Q: The target is the HTH-type transcriptional repressor NicR from Alphaproteobacteria.

Target sequence: MPYRARPVRIEHQDPVYVLEEQIGHLLRRAHQRATAVFQSTIGEDNLTPTQYAVLSKLYAHGELSQNHLGRLTAMDPATTMNLIRRLRARDLVATRRDPDDGRRVLLQLTDSGEDLFLRHYGNGFVVSERILEPLDAAEQATLLALLKKLI

Starting nanobody, numbered sequentially along its chain: QVQLQESGGGLVAAGGSLRLSCAASGNFDIFIWSGWYRQAPGKERELVASINIGGRTKYADSVKGRFTISRDNAKNTVYLAMASLKPEDTAVYYCAADFLFRNPRTGLYEYADKYWGQGTQVTVSS

Predicted structure:
């Protein structure tokens, strides 16, 4: 009588899915930690991490198109547009038409937006310090290098 | 303690040039903003020029094109290059600055504004 049983030798034991071991879950929990650290450090000025990132990019570049800003901050166009509308309502970002391409809107910090970013200039580094605090210096360097490979 | 030390003032003929310097020293963590104010006799102190840590500058209309503010971040020093000087530029010039201090209790940076130097006299003769 031929043997037809499904071979469940070492690899056919039903693997137990352990959510806490999955990279997607670990990344989500690490992101939740990073968000909480940001809120306890900078969030008291009603800034979100993405709003702060936008302010930092406009500070560094001076002036950017909306699409360029979205790419630099890893945001889709609709998210970028909504975030910019909220920053404009707070008088933190100003817009103007590109004189060389009337379809294109250019973004820059207002005086108030620059002042808010500069008041937290040091605290952006504090956020990074606190996120990474459980790790020693070698672990921090390794983690950053590995994350850069995944993005 | 934070200290602002101005230098470079003096007497100069109309059309001449001077360069003011302001060196910041003390227990601050970040020298985030600086500016030059001036006060002529009987007048209120007015902002002449300002510069922040990122290099963004602002000028009073009366000095645009004649004065240039700059900073050396390594030396915590701000400069005011004054050219084409006029008798109406005669005043005591004051350095002003804002700093960030890291609060040791919270570990956060806190903003502290309007530290002042002692002033340096600029006199422009006709």
């Amino acid at each position: 009588m031929p043997y037809r049983a499904r071979p469940v030798r070492i690899e056919h034991q039903d693997p137990v899915y352990v959510l806490e071991e999955q990279i997607g879950h670990l990344l989500r929990r690490a992101h939740q930690r990073a968000t909480a650290v940001f809120q306890s450090t900078i969030g008291e000025d009603n800034l979100t991490p993405t709003q702060y990132a936008v302010l930092s990019k406009l500070y560094a570049h001076g002036e950017l198109s909306q699409n360029h800003l979205g790419r630099l901050t890893a945001m889709d166009p609709a998210t970028t547009m909504n975030l910019i509308r909220r920053l404009r309502a707070r008088d933190l970002v100003a817009t103007r038409r590109d004189p060389d391409d009337g379809r294109r809107v250019l973004l820059q910090l207002t005086d108030s937006g620059e002042d808010l970013f500069l008041r937290h200039y040091g605290n952006g580094f504090v956020v990074s310090e606190r996120i990474l605090e459980p790790l020693d210096a070698a672990e921090q360097a390794t983690l950053l290098a590995l994350l850069k490979k995944l993005i | 303690q934070v200290q602002l030390q101005e230098s470079g003032g003096g007497l100069v003929a109309a059309g001449g040039s001077l360069r003011l310097s302001c060196a910041a020293s003390g227990n601050f963590d970040i020298f985030i903003w600086s500016g030059w104010y001036r006060q002529a006799p009987g007048k209120e102190r007015e902002l002449v020029a300002s510069i922040n840590i990122g290099g963004r500058t602002k000028y009073a209309d009366s000095v645009k094109g004649r004065f240039t503010i700059s900073r050396d971040n390594a030396k915590n020093t701000v400069y005011l290059a004054m050219a084409s000087l006029k008798p109406e530029d005669t005043a005591v010039y004051y350095c002003a600055a804002d700093f960030l201090f890291r609060n040791p209790r919270t570990g956060l940076y806190e903003y502290a504004d309007k530290y002042w130097g002692q002033g340096t006299q600029v006199t422009v003769s006709s």

Every structure and every change in binding here is a prediction, not a measurement. What does N52T, in the binder's CDR2, do?

A: The modelled interaction gets stronger. Asn52 hydrogen-bonds to the target's Glu114, whereas Thr52 bonds to target Tyr59 and rests against both Tyr59 and Leu118. Threonine offers a methyl group beside its hydroxyl, which probably suits this partly greasy patch. This mutant becomes the best design so far.

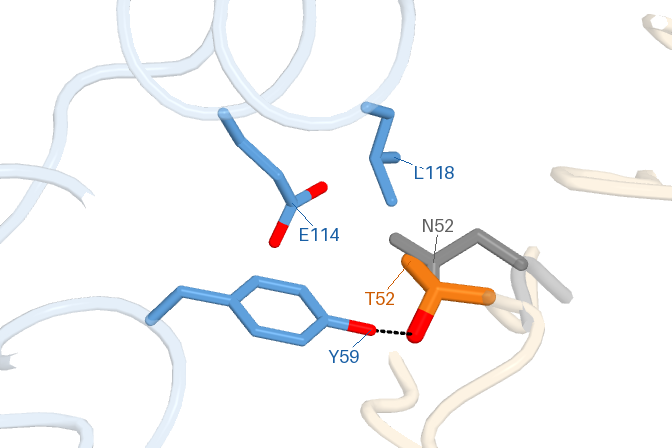
N52T, with the old side chain in gray, the new one in orange, and target Tyr59, Glu114 and Leu118 in blue. In every panel, a dashed line is a polar contact in that particular model; the description keeps to bonds found in a majority of the models.

Q: What if that design takes R56F and K58R in CDR2, plus R102K and Y111F in CDR3?

A: Computed binding goes down sharply, so none is kept. Phe56 cannot form Arg56's salt bridge to target Glu114, while Arg58 preserves the bridges to target Asp111 and Glu114. Phe111 still meets target Arg119, and binder position 102 has little contact to lose. The missing charge at 56 is a plausible cause, though no swap is isolated.

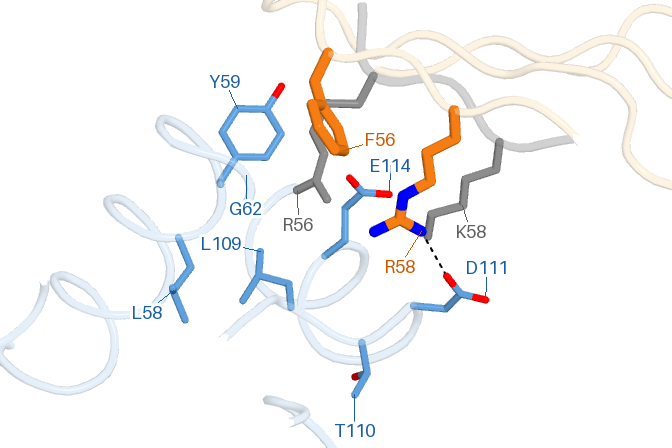
R56F and K58R beside target Tyr59, Asp111 and Glu114.

Q: How about L108I in CDR3?

A: It comes out ahead in the prediction and is carried forward. Leu108 lies against target Thr41, and Ile108 reaches Arg130 as well. Branching closer to the backbone may fit the same nonpolar bulk better between those residues.

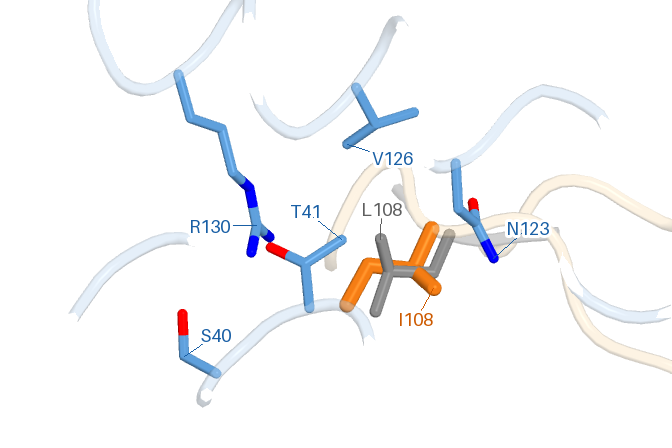
L108I near target Thr41 and Arg130.

Q: And I53F in CDR2, with L100W, T106V and G107T in CDR3?

A: This mutant falls far behind in the prediction and is dropped. It has no reliable placement on the target, so its contacts are unknown. Beforehand, binder Ile53 and Leu100 both lean on target Tyr121. Two large rings might crowd that spot, but this is a guess.

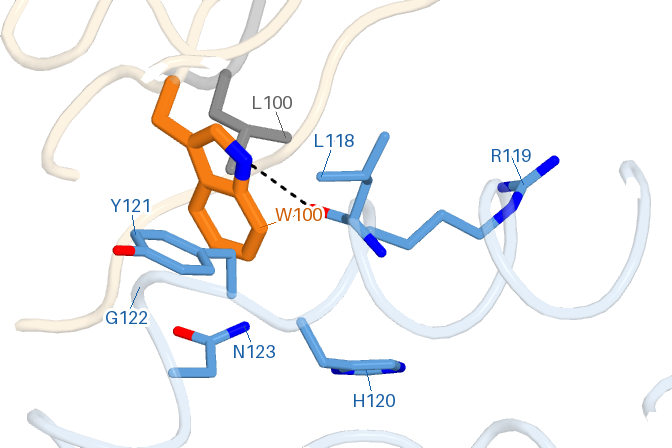
L100W with target Leu118, Arg119 and Tyr121.

Q: What does G54R do alone, in CDR2?

A: The modelled interaction gets weaker, so glycine stays. Gly54's backbone hydrogen bond to target Tyr59 gives way to arginine packing against Tyr59 and Tyr121. Farther off, binder Thr106 loses its backbone bond to target Arg130, suggesting that the long side chain nudges the nanobody out of position.

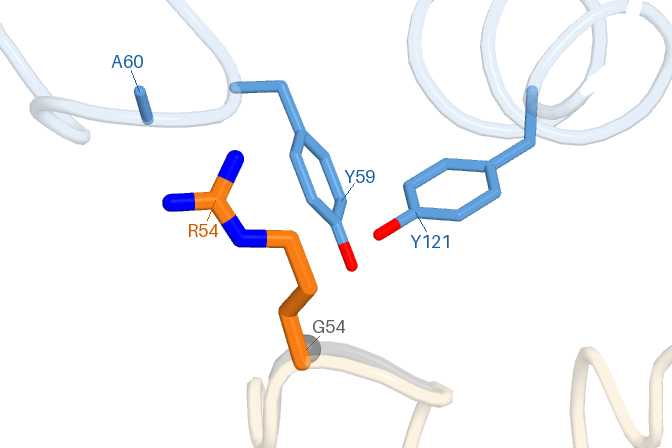
G54R beside target Tyr59 and Tyr121.

Q: Suppose I53Y and R56L in CDR2 come with G107W and I108L in CDR3?

A: Computed binding drops steeply, and the swaps are discarded. No trustworthy bound arrangement emerges. Leu56 lacks the charge to pair with target Glu114, and Leu108 undoes an earlier gain, but the added bulk at binder positions 53 and 107 could matter too.

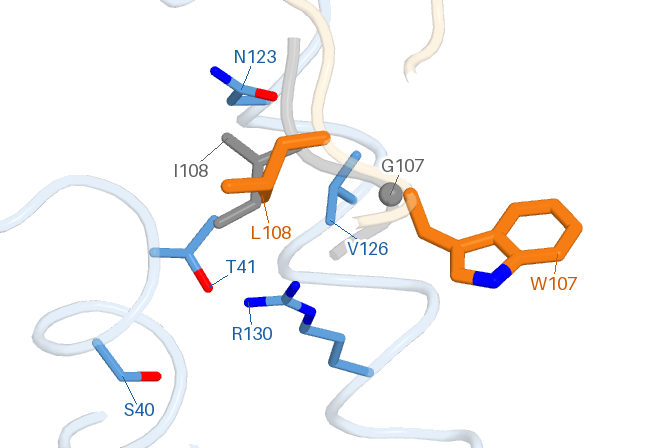
I108L and G107W near target Thr41, Val126 and Arg130.

Q: What about I53N by itself?

A: Computed binding is essentially unchanged. Like isoleucine, Asn53 sits against target Tyr121, and its amide adds a hydrogen bond to target Tyr59. That bond may only repay the cost of taking a polar group out of water. The best design so far keeps Ile53.

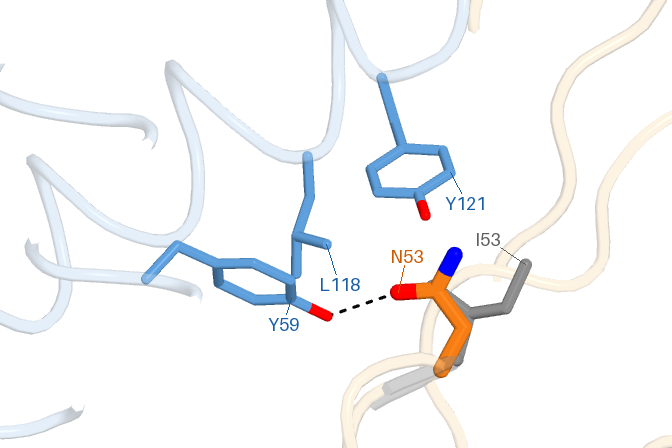
I53N with target Tyr59, Leu118 and Tyr121.

Q: And I53N together with I30F and W33K in CDR1 and Y111K in CDR3?

A: The modelled interaction gets stronger, and all four swaps enter the best design so far. Trp33 only grazes target Leu118, whereas Lys33 lies along it and forms salt bridges with Glu114 and Asp115 on the same helix. Phe30 extends its position's contact from target Tyr121 to Gly122, Asn53 again bonds to target Tyr59, and Lys111 still meets target Arg119. A positive charge beside two acids is an appealing explanation, but the gain belongs to the group.

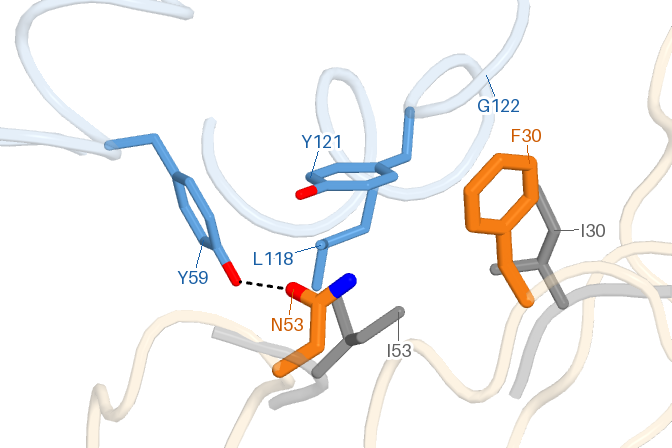
I53N and I30F beside target Tyr59, Tyr121 and Gly122.

Q: From there, what does Y109F do in CDR3?

A: It comes out level in the prediction, and Tyr109 is retained. Either ring covers target Gly122, Asn123 and Val126, and the hydrogen bond to Asn123 survives because it uses the binder's backbone. The hydroxyl seems dispensable.

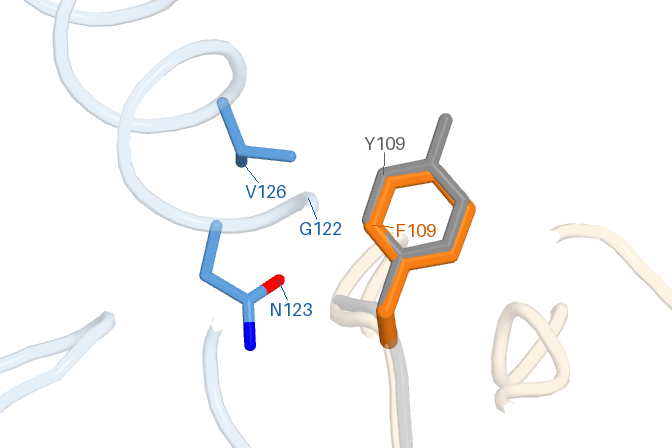
Y109F with target Gly122, Asn123 and Val126.

Q: How does L100I, in the same loop, fare?

A: Computed binding goes down a long way, so leucine remains. Leu100 nestles against target Arg119 and Tyr121, but Ile100 merely brushes Leu118 and Tyr121. The two side chains are equal in size, so shape is the likely issue: the branching that helps at binder position 108 appears to fit poorly here.

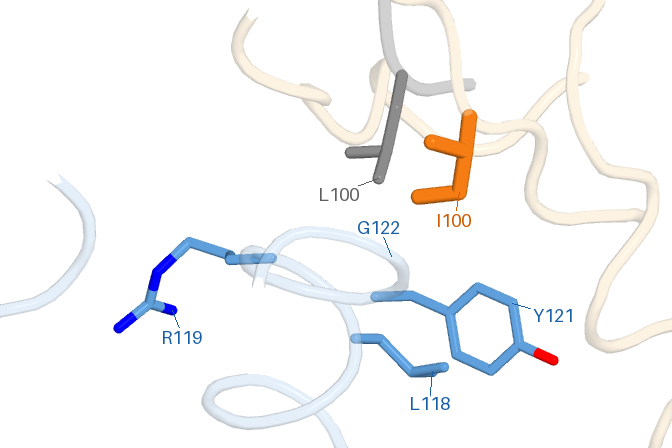
L100I near target Leu118, Arg119 and Tyr121.

Q: What about F30M in CDR1?

A: The modelled interaction holds about steady, and Phe30 stays. Methionine covers target Tyr121 and Gly122 as the ring does, so a flexible nonpolar chain apparently serves too. Binder Leu100 and Lys111 lose some packing, at no evident cost.

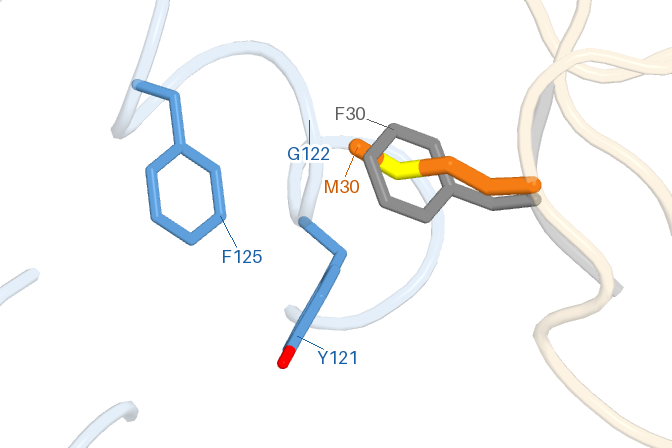
F30M beside target Tyr121, Gly122 and Phe125.

Q: And I32T, also in CDR1?

A: The prediction puts it about even with the best design so far, which keeps Ile32. Thr32 preserves the contact with target Leu118 and adds Tyr121. Both side chains branch next to the backbone, which may let one stand in for the other.

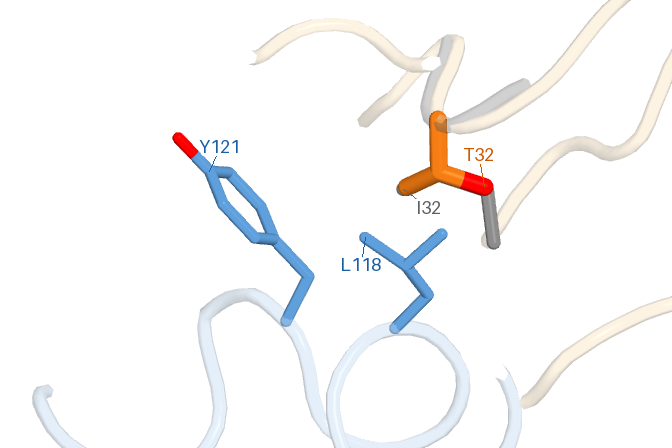
I32T with target Leu118 and Tyr121.

Q: What happens with N53E, G54A and K58E in CDR2, plus L100F in CDR3?

A: The modelled interaction gets much weaker, and the mutant is set aside. Glu53 and Ala54 lose the hydrogen bonds to target Tyr59, although Glu53 finds one to Tyr121. Glu58 forfeits the salt bridge to target Asp111, and Phe100 trades target Tyr121 for Leu118. Negative charge near an acidic surface probably hurts, but the effects cannot be separated.

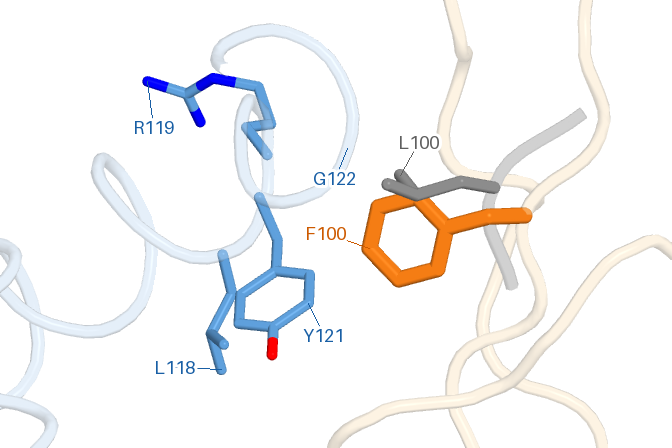
L100F near target Leu118, Arg119 and Tyr121.

Q: How about I32Q, K58Y, I108V and Y109D, spread over all three binder loops?

A: They land far behind in the prediction and are not adopted. The binding position is uncertain, so only the old contacts offer clues. Tyr58 cannot replace lysine's salt bridge to target Asp111, and Asp109 has no ring to lay over target Gly122 and Val126.

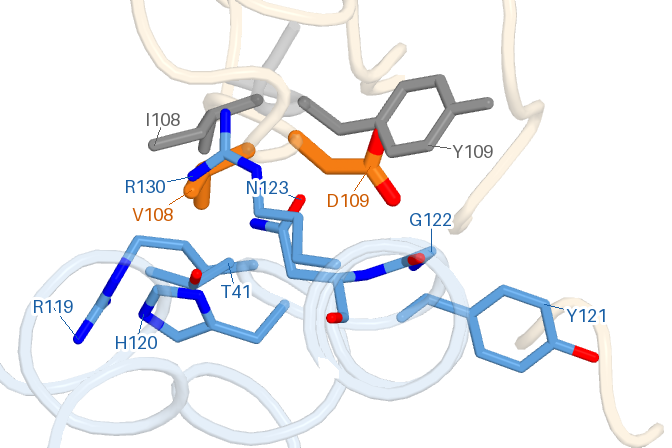
Y109D and I108V, with the mutant laid onto the earlier design's pose, near target Thr41, Gly122 and Asn123.

Q: And Y109D with F30L in CDR1 and T52I and G54S in CDR2?

A: Computed binding falls heavily, again without a dependable model of the complex, and nothing carries over. Besides losing the ring at 109, the binder gives up the Thr52 hydroxyl, whose hydrogen bonding suits target Tyr59. Y109D is a suspect in both this mutant and the previous one, but neither tests it alone.

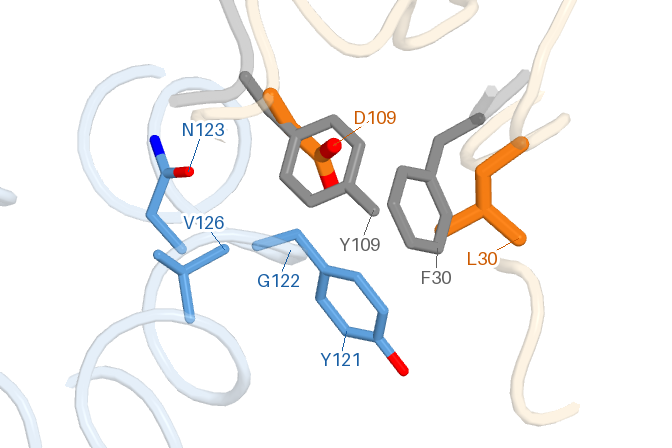
Y109D and F30L beside target Tyr121, Gly122, Asn123 and Val126.

Q: What do K33W, N53L, G54S and I108L do across the three loops?

A: The modelled interaction becomes far weaker, so they are left out. Trp33 loses lysine's salt bridges to target Glu114 and Asp115, and Leu53 cannot hydrogen-bond to target Tyr59. Ser54 adds contacts with that tyrosine and Leu108 with target Asn123, evidently without compensating. The lost bridges may matter most, though that is an inference.

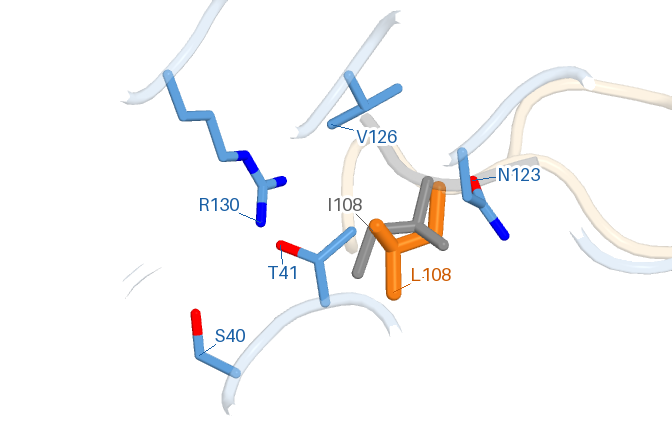
I108L near target Thr41, Asn123 and Arg130.

Q: Which design is best overall?

A: The one carrying I30F, W33K, N52T, I53N, L108I and Y111K. It comes out far ahead of the start in the prediction, with a confidently modelled interface.

Its sequence: QVQLQESGGGLVAAGGSLRLSCAASGNFDFFIKSGWYRQAPGKERELVASITNGGRTKYADSVKGRFTISRDNAKNTVYLAMASLKPEDTAVYYCAADFLFRNPRTGIYEKADKYWGQGTQVTVSS

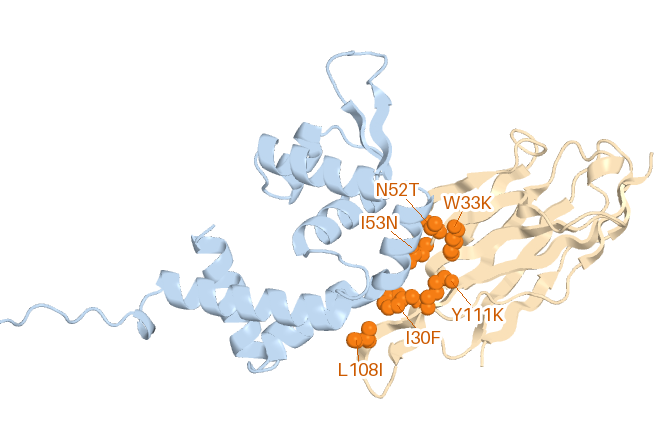
The whole final complex, with the target in pale blue, the binder in pale orange and the side chains that differ from the start as orange spheres.

Q: What does this target want from a binder?

A: The predictions favor positive side chains facing the target's acidic Asp111, Glu114 and Asp115, supplied by binder Lys33, Arg56 and Lys58. Around target Tyr59, they favor compact hydrogen-bonding residues: Thr52, Asn53 and the backbone of Gly54, although isoleucine does about as well at 53.

Elsewhere they favor nonpolar side chains of particular shapes. Binder Leu100 fits against target Arg119 and Tyr121, Ile108 against target Thr41, and an aromatic ring at 109 over target Gly122, Asn123 and Val126. There is some freedom in the binder, with phenylalanine or methionine at 30, isoleucine or threonine at 32, and tyrosine or phenylalanine at 109.

Single swaps argue against isoleucine at 100 and arginine at 54. Less certainly, the combined mutants argue against removing the binder's positive charges at 33, 56 and 58, putting large rings at 53 or 100, or placing aspartate at 109.